Antibody variants against the mycobacterial protein MSMEG_5790

The target was the uncharacterized protein MSMEG_5790/MSMEI_5637 from Mycolicibacterium smegmatis.

Target sequence: MPAGVDLEKETVITGRVVDGSGQAVGGAFVRLLDGSDEFTAEVVASATGDFRFFAAPGTWTVRALSSAGNGNVTVAPTGAGIHEVDVKVA

Starting antibody Fv, with VH and VL each numbered sequentially: VH: QVQLVQSGAEVKKPGASVKVSCKASGYTFTKHAIHWVRQAPGQGLEWMGYIKPSDGETKYNEKFKGKATMTSDTSASTAYMELSSLRSDDTAVYYCARKKKHTDQLLYWGQGTTVTVSS VL: DIVMTQSPSTLSASVGDRVTITCKASQSVKYELAWYQQKPGKAPKLLISDGYRLESGVPSRFSGSGSGTEFTLTISSLQPDDFATYFCQQQRGYPITFGQGTKLEIK

The two are predicted to dock like this:
Amino acid sequence: MPAGVDLEKETVITGRVVDGSGQAVGGAFVRLLDGSDEFTAEVVASATGDFRFFAAPGTWTVRALSSAGNGNVTVAPTGAGIHEVDVKVA
Amino acid sequence: QVQLVQSGAEVKKPGASVKVSCKASGYTFTKHAIHWVRQAPGQGLEWMGYIKPSDGETKYNEKFKGKATMTSDTSASTAYMELSSLRSDDTAVYYCARKKKHTDQLLYWGQGTTVTVSS
Amino acid sequence: DIVMTQSPSTLSASVGDRVTITCKASQSVKYELAWYQQKPGKAPKLLISDGYRLESGVPSRFSGSGSGTEFTLTISSLQPDDFATYFCQQQRGYPITFGQGTKLEIK
């Protein structure tokens, strides 16, 4: 659980960027696209491939761009809490 | 299959206005923004902005604020762009476009609408 | 605004030639660059996304490379169908901006 996060109120989208072999891809540029595929936020994944966004409930796309390739995944949190999703890049 | 079909060519005098339409089909209209891009004769492409049909949210390139007004009609699956106070340098082809699902890339384009402003 | 500068502005080449078009960004766009082909009287057609990824249906003679501020589009063996103007476009942020274009003329 991330420090300082109130999981009763906050919606958290988190996960890892991985390659085709399942290995973590550190340093990927991870974008959050809203339900209309328009840019909302970007973070850099950690050395272990970890990323985190705070977002309202609804439909989101997590898109990763890296030297190992690109990928995306859709996630649709319905309420507060942690919503975990990995992004595979190729 | 996603299609964007635009209204026909327009010839206008300086000072007039024009409203270009972009009718969408092959997808749920409210699920994607419609982007507008212009191309003056012999020139490159300029992004003008977008509209989200779901809630009417717009984002304009600052260059076109006050010149362009983007609207949509969800019941007709149609986006509109109105150009006001036309000048000769508004002569261009105007495209509507939509992003590839789950990406940042403009993949689907209308055929373009030529607007000619001449005295 | 991120300024995209293409070179050359016009390129004349023969069928079978290898051609390269360069796009430079005024600041890093990381991997977030697309290439478009546009034929006279037609809308732009997306060729390459994310600097390197060919879109479905694009011939393998097209390739893209680069990152950060400098990107290239290469056509390995020019065909008659490749007569067109080519644009790069950054997708890093708003406003979305395009290069000024490169007109490829086939002799």

All structures and outcomes here were predicted by computation and judged at the binding interface, with nothing measured experimentally.

The first step combined VH K99Y and VL Y31I. VH K99 had formed a salt bridge with target E38 and a hydrogen bond to the backbone of target D37, while VL Y31 lay against target F29, L65 and S66. Computed binding fell sharply, and the start remained the running best. The variant could not be placed reliably on the target. Losing a positive charge beside an acidic loop was a plausible cause, though either mutation could have contributed.

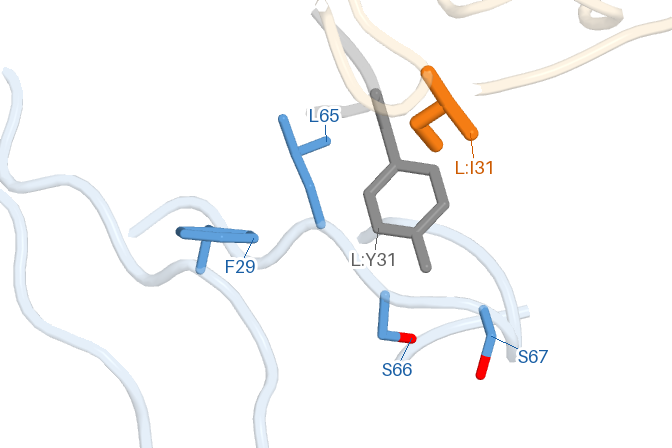
VL Y31I with target F29, L65, S66 and S67, showing the old side chain in gray, the new one in orange and target residues in blue. Here and below, any dashes link polar atoms that lie close in one sampled model; a bond that most other predictions lack is treated as absent in the text.

Next, VH Y50K replaced a tyrosine that rested on target E38. Predicted binding hardly moved, and the tyrosine stayed. Lysine still reached E38 and added a salt bridge, but VH K52 and K99 lost their packing against that glutamate, which may have cancelled the benefit.

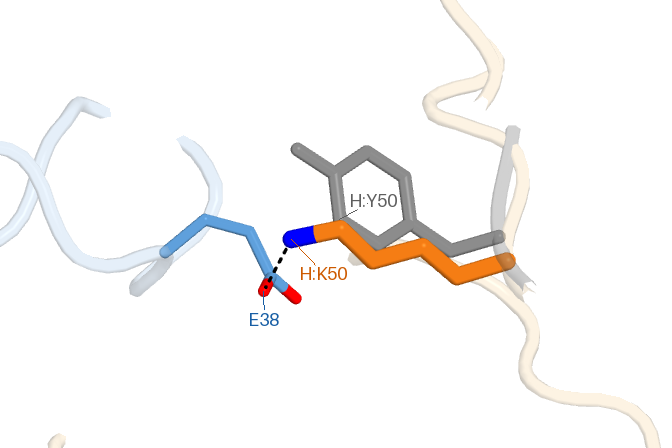
VH Y50K beside target E38.

VL D50N neutralized an aspartate that paired with target R63, touched target L65 and hydrogen-bonded to target N70. Computed binding was about the same, so the mutation was not kept. Asparagine held only the L65 contact, suggesting that the polar interactions here added little overall.

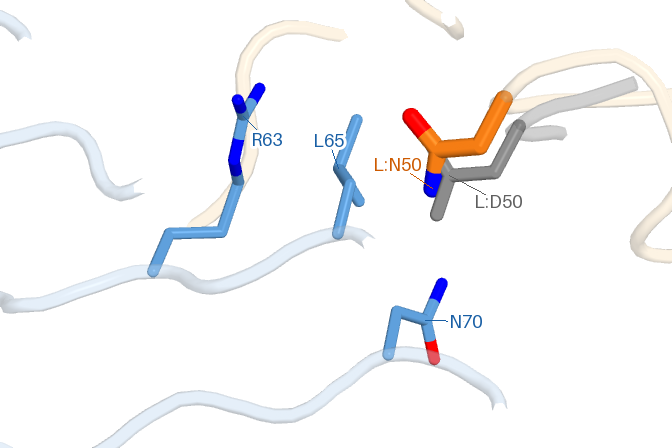
VL D50N with target R63, L65 and N70.

VH T103D put an acid where threonine had only grazed target L33, D37 and R63. It was predicted to diminish binding and was dropped. The aspartate gained a salt bridge to R63, but VH K99 lost its bond to the target backbone and VL K30 and Y31 lost some packing. Those losses may have outweighed the new charge pair.

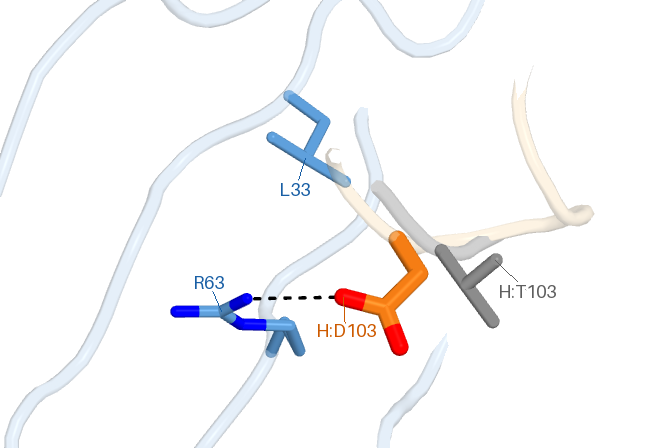
VH T103D near target L33 and R63.

VH H102R changed a histidine that hydrogen-bonded to target T61 and T74 and, through its backbone, to target D37. With predicted binding essentially level, the running best stood. Arginine kept the D37 and T74 bonds and lay along target T61 and N72, apparently an adequate substitute.

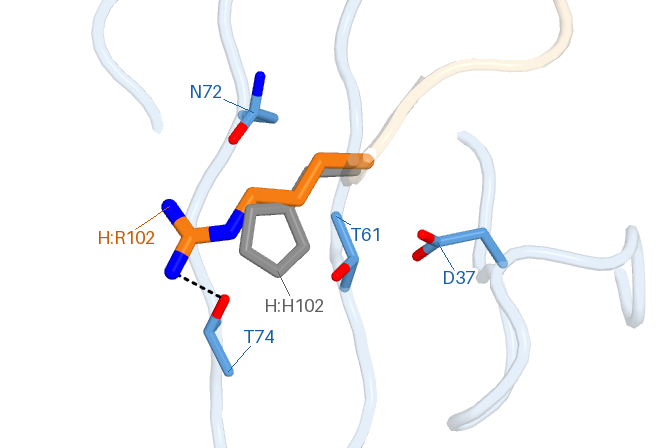
VH H102R among target D37, T61, N72 and T74.

VH Y50T shortened the side chain resting on target E38. Computed binding went down, and tyrosine was retained. Threonine made no lasting contact with the target. Since lysine had been tolerated, reaching E38 probably mattered more than having an aromatic ring.

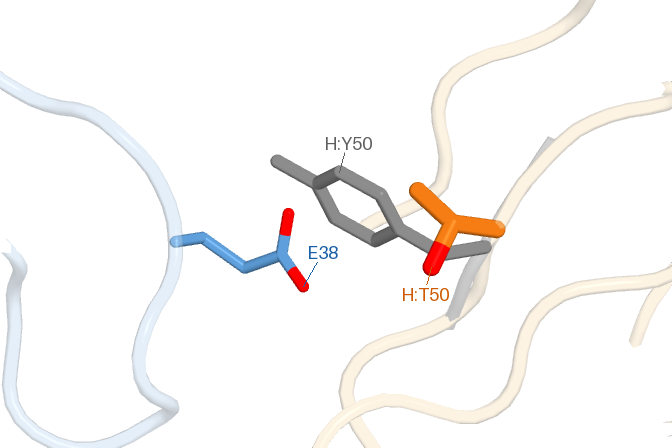
VH Y50T next to target E38.

The following step paired VH Y50A, removing the same ring from target E38, with VL R92Y. That arginine formed a salt bridge with target E42 and a backbone hydrogen bond to target R31, whose positive charge lay close to its own. The pair left predicted binding about unchanged and was set aside. Alanine had no stable contact, and the new tyrosine kept only the backbone bond. Relief of repulsion may have offset the lost packing, but neither mutation was tried alone.

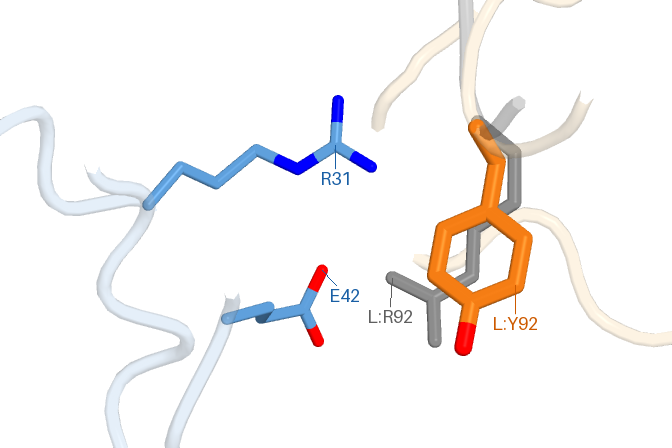
VL R92Y with target R31 and E42.

VL Y31M exchanged the ring lying on target F29, L65 and S66 for a flexible chain. Computed binding held steady, and the mutation was not adopted. Methionine touched only L65, but VL R92 now packed against target F29, perhaps compensating.

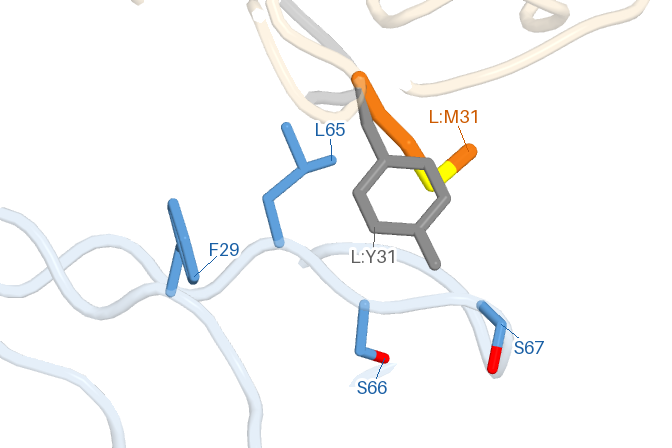
VL Y31M alongside target F29, L65, S66 and S67.

VH H102Y replaced the histidine bonded to target T61 and T74. The mutation was predicted to diminish binding, so histidine stayed. Tyrosine packed against target T61 and N72, as arginine had, but hydrogen-bonded to neither threonine. The T74 bond, shared by histidine and arginine, may have made the difference.

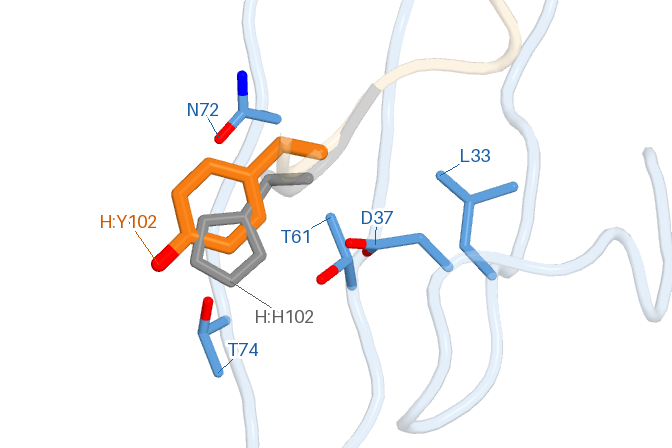
VH H102Y with target L33, D37, T61, N72 and T74.

VH K99N removed the lysine that engaged target E38 and the backbone of target D37, this time with no accompanying mutation. Computed binding dropped steeply, and the variant was discarded. No dependable model of the complex emerged. Both replacements at this position lacked a positive charge, which suggested that the lysine anchored the target's acidic loop.

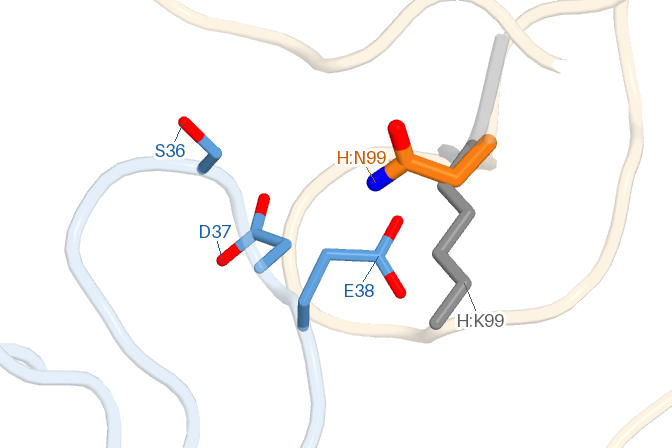
VH K99N beside target S36, D37 and E38.

VH D104G stripped away a side chain that formed salt bridges with target R31 and R63. There was little change in predicted binding, and the running best was unaltered. Glycine only brushed target D37, but neighboring VH T103 now packed against R63 and made a backbone hydrogen bond to it, possibly covering the loss.

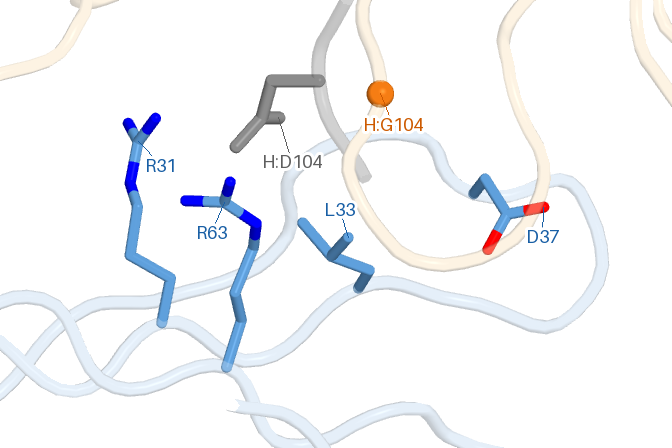
VH D104G with target R31, L33, D37 and R63.

VH D104E then lengthened the acid that bridged target R31 and R63, while VL I96R replaced an isoleucine with no consistent target contact. Together they were predicted to boost binding, and both entered the running best. The glutamate kept the R31 salt bridge alone, and the new arginine sat near that same positive residue. VL Y94 traded its hydrogen bond to target E38 for packing against target F39. These contacts did not clearly explain the gain, and neither mutation could be credited separately.

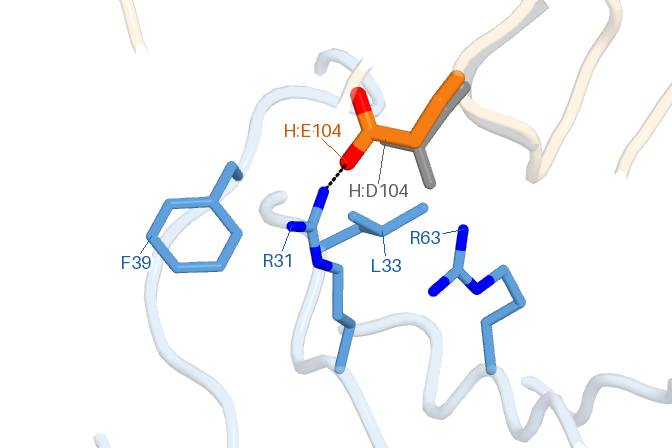
VH D104E among target R31, L33, F39 and R63.

On this background came VL D50V. The aspartate still touched target L65 and hydrogen-bonded to target N70, but no longer paired with target R63. Computed binding went up slightly, and valine was carried forward. It kept just the L65 contact. Asparagine had done likewise on the earlier background without a gain, so a nonpolar side chain may have suited the leucine better.

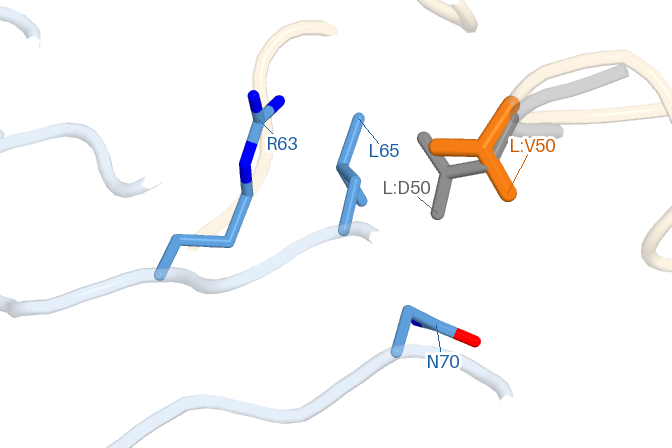
VL D50V near target R63, L65 and N70.

VL G93D added an acid where glycine had made no sustained contact with the target. Predicted binding stayed much as it was, and glycine remained. The aspartate found no partner either, which probably explained the lack of effect.

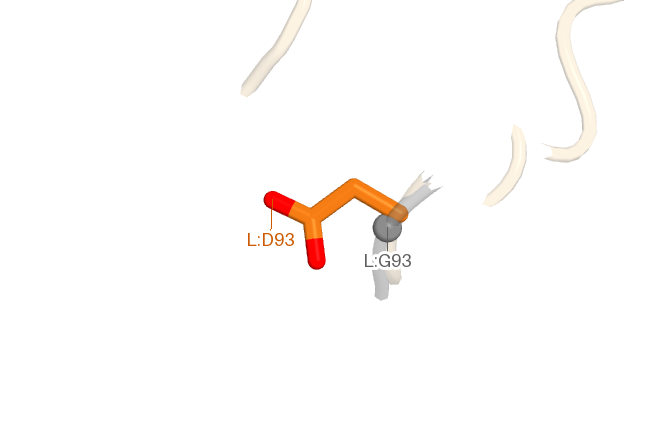
VL G93D, with no target residue close enough to be drawn.

VH H35Y enlarged a residue that hydrogen-bonded to target E38. Computed binding went down, and the mutation was left behind. Tyrosine also bonded to E38, but VH A33 and K99 no longer packed against that glutamate. The bigger ring likely disturbed the close fit around it.

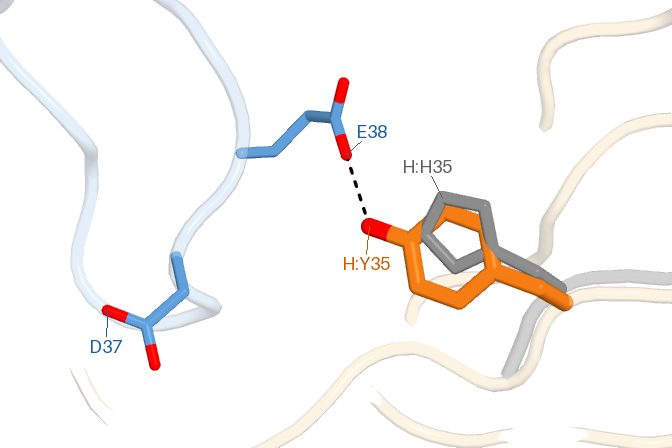
VH H35Y with target D37 and E38.

VL R53S trimmed an arginine that lay against target N70 and hydrogen-bonded both to it and to the backbone of target A90. This was predicted to boost binding slightly, and serine joined the running best. It preserved the N70 bond, while VL Y52 gained hydrogen bonds to the backbone of target S66 and G69. A smaller neighbor may have let that tyrosine settle against the loop.

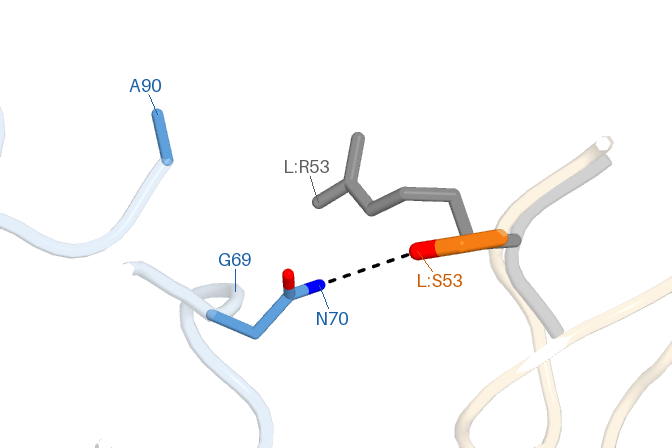
VL R53S beside target G69, N70 and A90.

The best design overall carried VH D104E with VL D50V, R53S and I96R. Its interface was modelled with confidence, and its predicted binding was far better than that of the start.

Final design: VH: QVQLVQSGAEVKKPGASVKVSCKASGYTFTKHAIHWVRQAPGQGLEWMGYIKPSDGETKYNEKFKGKATMTSDTSASTAYMELSSLRSDDTAVYYCARKKKHTEQLLYWGQGTTVTVSS VL: DIVMTQSPSTLSASVGDRVTITCKASQSVKYELAWYQQKPGKAPKLLISVGYSLESGVPSRFSGSGSGTEFTLTISSLQPDDFATYFCQQQRGYPRTFGQGTKLEIK

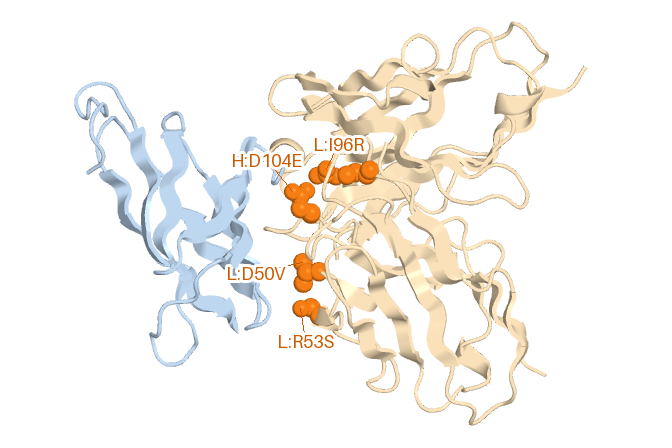
The whole final complex, with the target in pale blue, the binder in pale orange and side chains that differ from the start as orange spheres.

Above all, the predictions favored a close fit around target D37 and E38: lysine at VH 99, histidine rather than tyrosine at VH 35, and a side chain at VH 50 long enough to reach E38. At VH 102 they preferred histidine or arginine, each able to hydrogen-bond to target T74. In the best design, target R31 was met by the acids VH E104 and VL E32, although the former was favored only in combination with VL R96.

Around target L65 and N70, the predictions favored tyrosine or methionine at VL 31, and leaned slightly toward nonpolar valine at VL 50 and small, polar serine at VL 53. They argued against replacing VH K99, placing tyrosine at VH 35 or 102, shortening VH 50 to threonine, or putting aspartate at VH 103. An added salt bridge did not raise computed binding when other contacts were lost along with it.